# Minibinder variants against a SPOR domain-containing protein

The target is a SPOR domain-containing protein from Stutzerimonas balearica.

Target sequence: APAPAPQASPAPTVTVAPRPVAAPSRDSTVSSAAQSWYSQQPGSRYLVQVVGTRAEKNAKALVQEYGGEFRYFVKNHQGKPLYVVTYGSFASRAQAVDAVKELPAKLQAGKPWVRSFSSVQGEIRSAQ

Starting binder: MSLREIIRRFGRRYPPDIVRLYRLLRRRKRAKEPSPEQERRDLDEYESIGAALEERGMGFRSFIELPAAIAAALQ

Backbone model:
């Protein structure tokens, strides 16, 4: 029989059965699908940047806690990964500014940053 | 709330980084029409300060609350 199809044997064991793993960069702790969402947004749209953290677990926990429109991406900041949590996708800068009022109060009071998707997409490209 | 009170609340081992953040947010509050270049530089510094606080051990909950406390103090 040929080498097992890409849909080989069951869920990886702890040692991860020896099958060819063609996964995208495993060293990236951010999924390709999550970063693809940012790249698929029109660059002329805007988002709200809430917080950055060196620990992916913190970004993931925040996104899981608030759900909905929260997502995170990774960028290269001073040669190291920085995980940036964002809120939403808006047609104009003014809409993104207004959407700050939808954030939990402590995040709202911290004066989050309104950014274009084109700017974020540049950071994502530079980190890959 | 004063800068000294913020330092007391968020930890006395971080005074230089908290002062940097306070000055940055004060400058940002005072800016009326920052250029895109200025916005990018300010964001980069903001991210650098936050990363430094985190690397020195500030808990993530405190780290999230600090900018809001500073913004309130700048009122």
């Amino acid at each position: 029989a040929p080498a097992p199809a890409p849909q080989a044997s069951p869920a990886p064991t702890v040692t991860v059965a020896p099958r060819p793993v063609a996964a995208p960069s495993r060293d990236s702790t951010v999924s390709s699908a999550a970063q693809s969402w940012y790249s698929q947004q029109p660059g002329s749209r805007y988002l709200v940047q809430v917080v950055g953290t060196r620990a992916e677990k913190n970004a993931k926990a925040l996104v899981q806690e608030y759900g909905g429109e929260f997502r995170y991406f990774v960028k290269n900041h001073q040669g190291k990964p920085l995980y940036v949590v964002t809120y939403g996708s808006f047609a104009s800068r003014a809409q993104a500014v207004d959407a700050v009022k939808e954030l939990p109060a402590k995040l709202q009071a911290g004066k989050p940053w309104v950014r274009s998707f084109s700017s974020v997409q540049g950071e994502i490209r530079s980190a890959q | 709330m004063s800068l000294r009170e913020i330092i007391r609340r968020f930890g006395r081992r971080y005074p230089p980084d908290i002062v940097r953040l306070y000055r940055l947010l004060r400058r940002r509050k005072r800016a009326k029409e920052p250029s895109p270049e200025q916005e990018r530089r300010d964001l980069d510094e903001y991210e650098s300060i936050g990363a430094a606080l985190e690397e020195r051990g500030m808990g993530f909950r405190s780290f999230i609350e600090l900018p809001a406390a500073i913004a309130a103090a700048l009122q």

All structures and binding outcomes here come from computation, and none from experiment.

## D44S/E55A/F60S

This variant is inferior by the score to the starting design, which serves as the reference. In binder helix 3, S44 gives up hydrogen bonds to target H77, and A55 loses salt bridges to target R54 and K80. In helix 4, F60 rests on target T53 and N58, whereas the small serine reaches only N58.

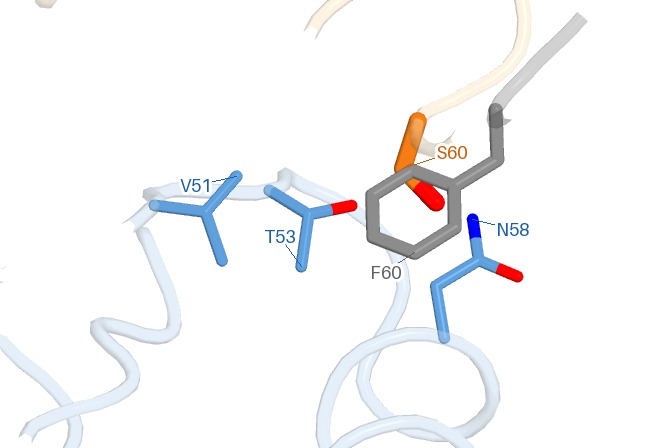
F60S beside target V51, T53 and N58, with the old side chain gray, the new one orange and target residues blue. Dashes in these pictures mark polar contacts in a single prediction; the text counts only contacts that most of the models share.

## E47L/E55K/E65Q

The modelled interaction gets much weaker. In binder helix 3, leucine keeps E47's packing against target H77 and L82 but cannot replace its hydrogen bond to Q49 or salt bridge to K75. Binder K55 brings positive charge near target K80, a plausible source of repulsion, and Q65 finds no steady partner.

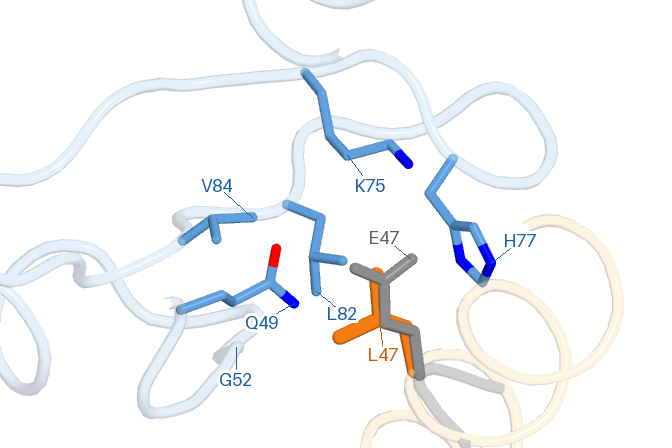
E47L with target Q49, K75, H77 and L82.

## L43A/E55R/P67V

Predicted affinity is essentially unchanged, so the reference stays. Shortening binder L43 in helix 3 preserves contact with target W113 but drops R115. Binder R55 loses the salt bridges, and V67 only grazes target A109 and G110. New bonds from binder R28 to the target's K111 backbone and from E39 to target R93 may compensate.

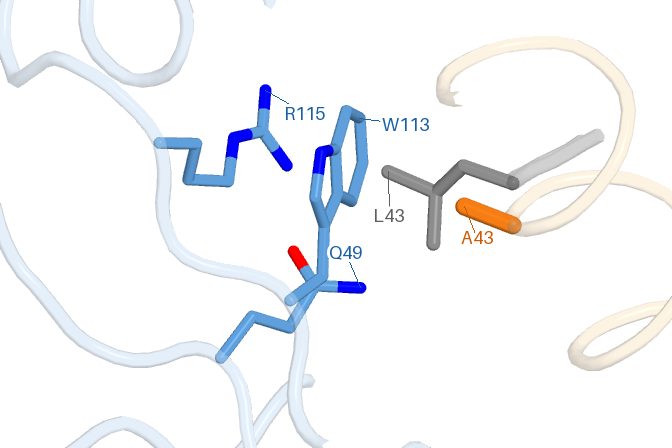
L43A with target Q49, W113 and R115.

## L43Q/E47L/F60L

The score is about level, and these swaps are not kept. Binder Q43 packs like leucine against target W113 and R115 while adding a hydrogen bond to R115. Binder L47 again sheds glutamate's polar bonds, and L60 contacts target N58 but not T53. Gains and losses seem to cancel.

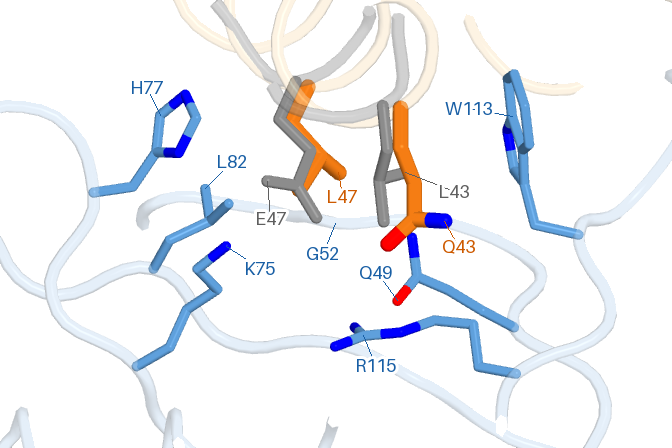
E47L and L43Q with target Q49, K75, H77, W113 and R115.

## E39I/L43Y/F60Q

These swaps are predicted to destabilize the complex greatly. The pose shifts, with binder I39 lying against target W113 and R115, while the bulky Y43 turns to Q49, K75 and E123. Binder Q60 hydrogen-bonds to target T53, but bonds to Q49 and H77 disappear. The tyrosine may fit poorly where leucine sat.

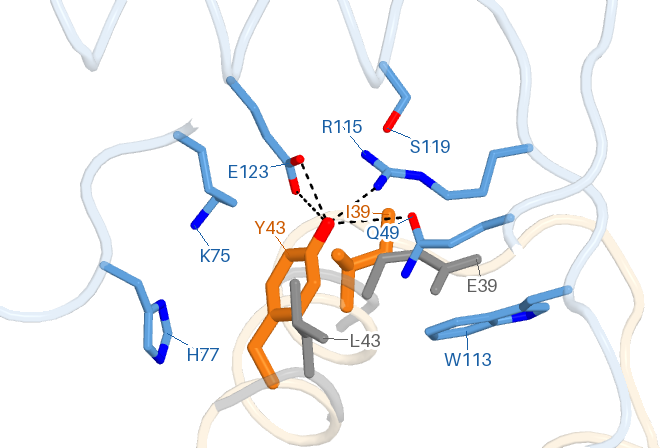
L43Y and E39I with target Q49, K75, W113, R115 and E123, the old binder laid onto the new pose.

## L43I/E47R

Predicted affinity is far lower. Binder I43 keeps leucine's partners, which directs suspicion to the charge reversal. Although binder R47 forms a salt bridge with target E123, it sits close to the positive K75 and R115, where repulsion is likely.

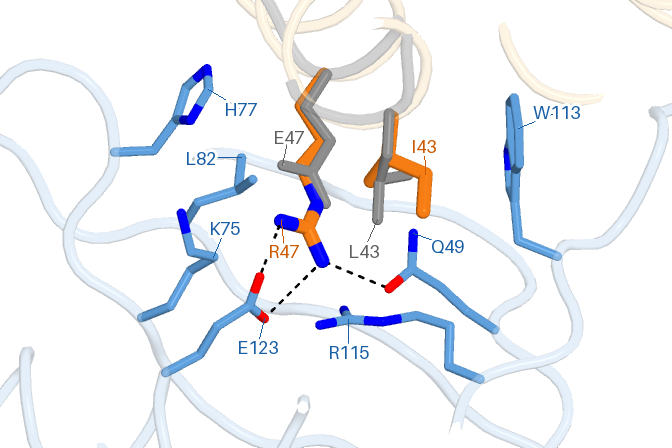
E47R and L43I with target K75, W113, R115 and E123.

## D44Q/E54K

The pair is far inferior by the score. Binder E54, in helix 3, hydrogen-bonds to target T53, N58 and the R54 backbone; lysine trades all this for a bond to the G52 backbone. Binder Q44 and S48 also lose their bonds to target H77, so two polar anchors are disturbed together.

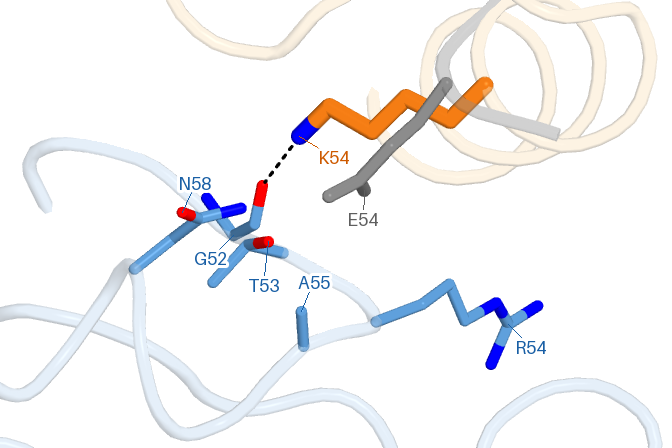
E54K with target G52, T53, R54 and N58.

## E47L/S48F/E55W

The modelled interaction gets much weaker, and the binder's placement is too uncertain to assign contacts. Binder S48, in helix 3, normally hydrogen-bonds to target H77 and Q78. Replacing three polar side chains with hydrophobic ones, two of them bulky, may overcrowd this largely polar surface.

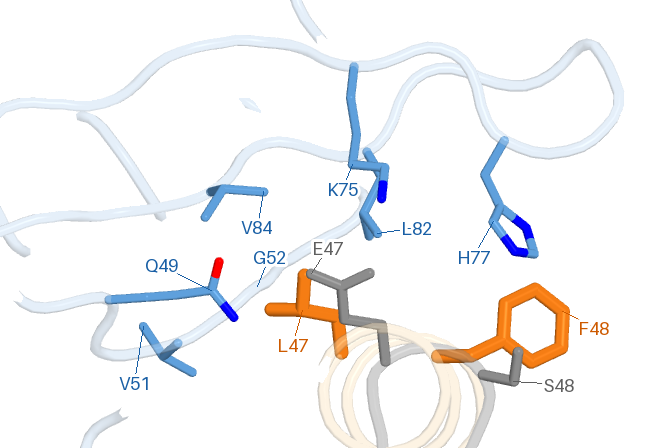
E47L and S48F with target Q49, K75, H77 and L82.

## L43Y/E54Y/E65Y

Three tyrosines give a far lower predicted affinity. The binder adopts a different pose, in which Y43 hydrogen-bonds to target K75, R115 and E123. Binder Y54, however, keeps none of glutamate's contacts, and Y65 merely brushes the target. New hydrogen bonds apparently need not repay a lost anchor.

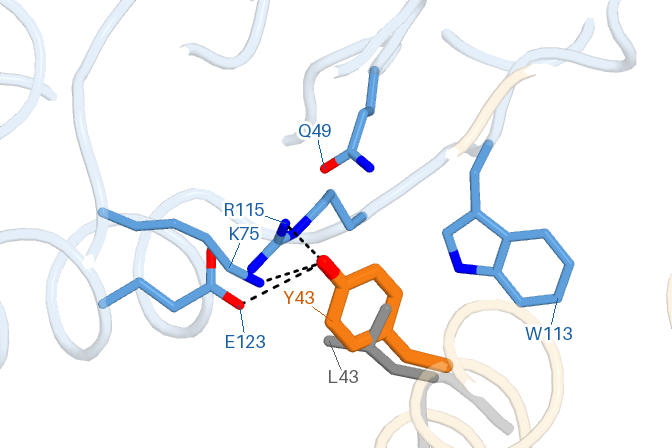
L43Y with target K75, W113, R115 and E123, the old binder laid onto the new pose.

## L43Q/P67Q

This pair is predicted to stabilize the complex and becomes the reference. Binder Q43 leaves target R115, stays against W113 and hydrogen-bonds to the K111 backbone. In helix 4, P67 simply rested on target G110; Q67 lies against A109 and bonds to the K106 backbone. Glutamine's long arm and amide tip probably suit this exposed main chain, though neither swap is tested alone.

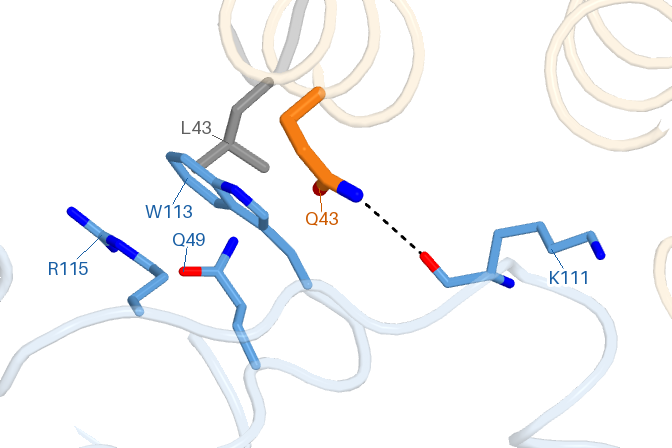
L43Q with target K111, W113 and R115.

## L25V/Q67P

Against the new reference, the modelled interaction gets far weaker. Restoring proline at binder position 67 removes the bond to the target's K106 backbone. In helix 2, V25 also loses leucine's contact with target G110, presumably because it is shorter. Either loss could matter.

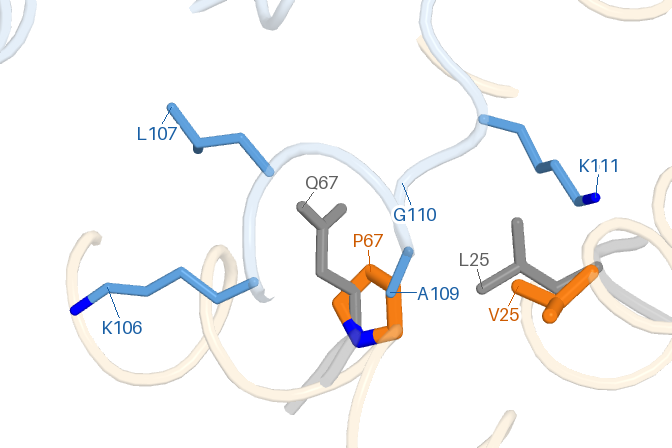
Q67P and L25V with target K106, A109, G110 and K111.

## Q43G/Y46E/E54I

This variant is far inferior by the score and yields no reliable binding geometry. It removes binder Q43's amide, the Y46 ring that covers target G110, and the hydrogen-bonding group of binder E54. Glycine may also loosen helix 3.

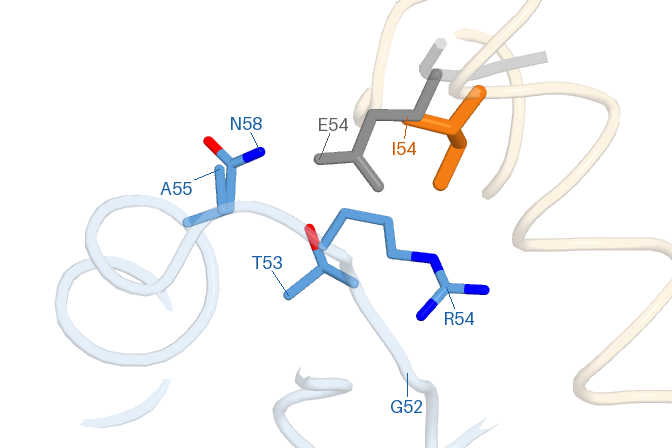
E54I with target T53, R54 and N58.

## L25D/Q43V/E65Y

Predicted affinity is lower. Binder D25 loses touch with target G110, and V43 still meets W113 but has no amide to offer the K111 backbone. Binder E65, in helix 4, forms a salt bridge with target K106 in the reference; tyrosine retains only the packing.

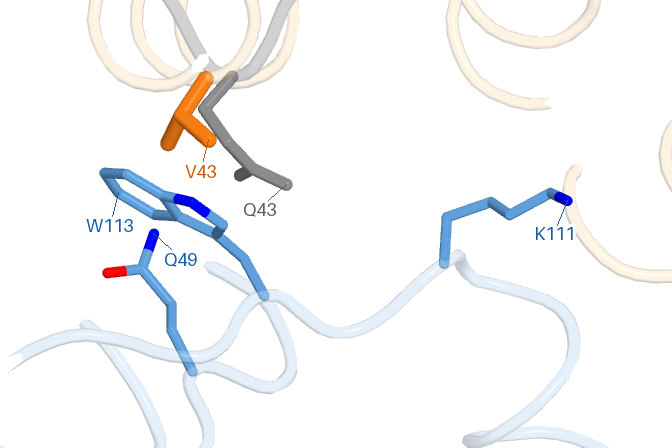
Q43V with target Q49, K111 and W113.

## E55Q/I64V

Two conservative swaps are predicted to destabilize the complex sharply. Neutral Q55 loses the binder's salt bridges to target R54 and K80, although the earlier E55R variant lost them with no net cost. In helix 4, I64 spans target K106 and L107, whereas valine reaches only K106, so looser packing may contribute.

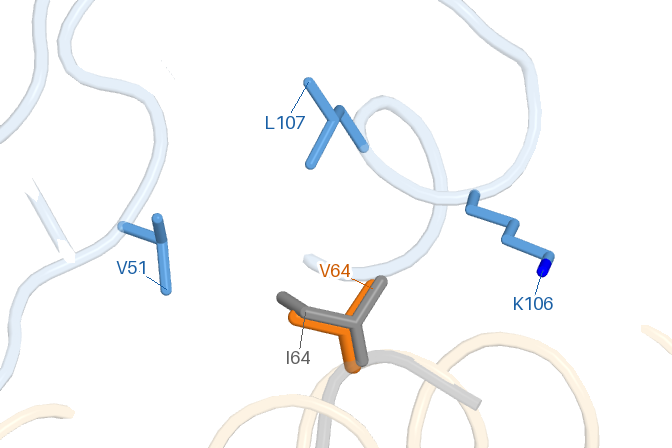
I64V with target V51, K106 and L107.

## E47S/F60K/A71Q

The modelled interaction gets considerably weaker. Binder S47 retains only its contact with target H77. Binder F60 covers target V51, T53, N58 and L62 in the reference; lysine loses the last two and bonds to the G52 backbone, placing a charge on a partly hydrophobic patch. Binder Q71, like alanine, rests on target A109.

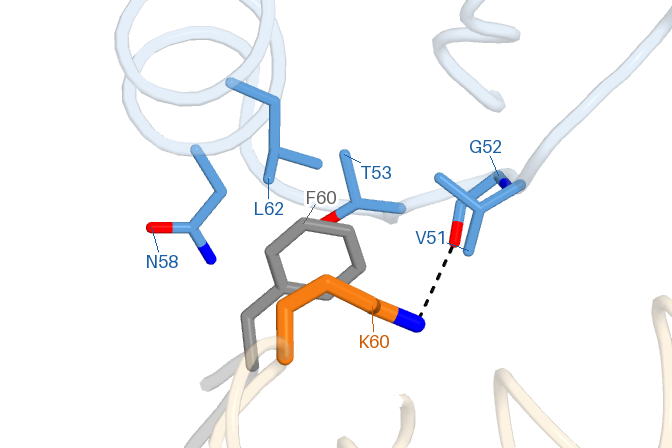
F60K with target V51, G52, T53, N58 and L62.

## P15A/E47L/F60L

This variant is superior by the score and becomes the reference. Binder L60 keeps all of phenylalanine's partners, L47 stays against target H77 and L82, and A15, in helix 2, has no steady target contact. Binder I64 now reaches target L62, and binder R61 pairs with target E65, while binder E55's salt bridges vanish.

The contacts do not fully explain the gain. E47L and F60L also appear in an earlier variant that scores level, so their effect may depend on the other swaps.

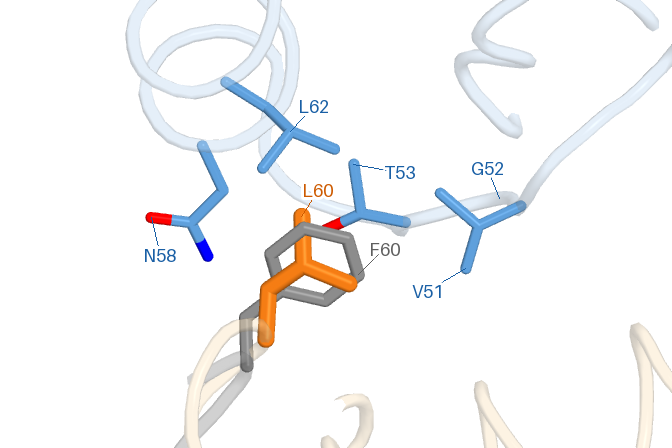
F60L with target V51, T53, N58 and L62.

## L25I/Y46P/A71L

Predicted affinity is much lower. Binder I25 and P46 both lose contact with target G110, and proline probably distorts helix 3. Binder L71 still meets target A109, but Q67's bond to the K106 backbone disappears.

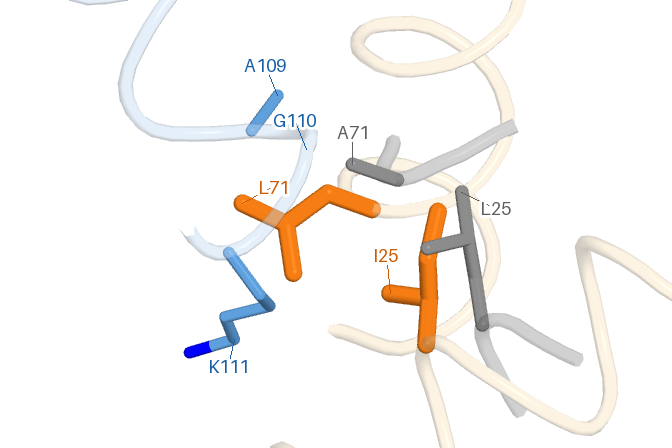
L25I and A71L with target A109, G110 and K111.

## The resulting design

The best design carries P15A/L43Q/E47L/F60L/P67Q. It is far superior to the start by the score, and its interface is predicted with confidence.

Final sequence: MSLREIIRRFGRRYAPDIVRLYRLLRRRKRAKEPSPEQERRDQDEYLSIGAALEERGMGLRSFIELQAAIAAALQ

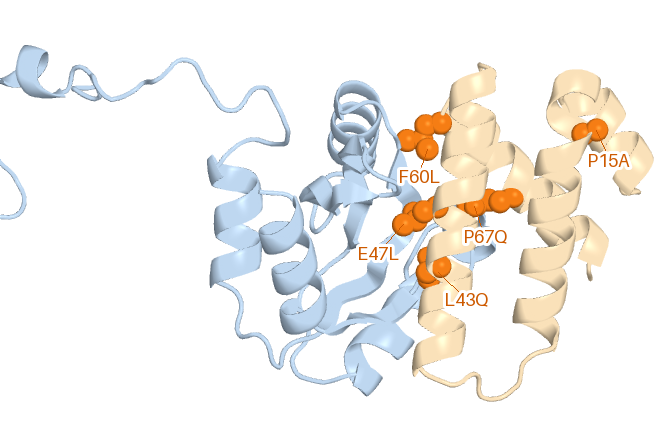
The whole final complex, with the target pale blue, the binder pale orange and side chains that differ from the start as orange spheres.

## What the predictions favor

Because swaps come in groups, these preferences are inferences. Along the target's K106 to W113 stretch, the predictions favor backbone hydrogen bonds from binder Q43, Q67 and R28, with L25 and Y46 covering target G110 and binder E65 pairing with K106.

Binder helix 4 is best served by medium or large hydrophobic side chains: leucine or phenylalanine at 60, over target V51 and L62, and isoleucine at 64, against L107. In helix 3, binder E54 anchors target T53 and R54, and every variant replacing it scores far lower. Binder D44 and S48 supply small polar groups near target K75, H77 and Q78. Position 47 accepts glutamate or, in some combinations, leucine, while the salt bridges of binder E55 appear dispensable.

The predictions disfavor positive charge at binder positions 47, 54 and 60, aromatic bulk at 43 and 48, a shorter side chain at 25 or 64, and glycine or proline within helix 3.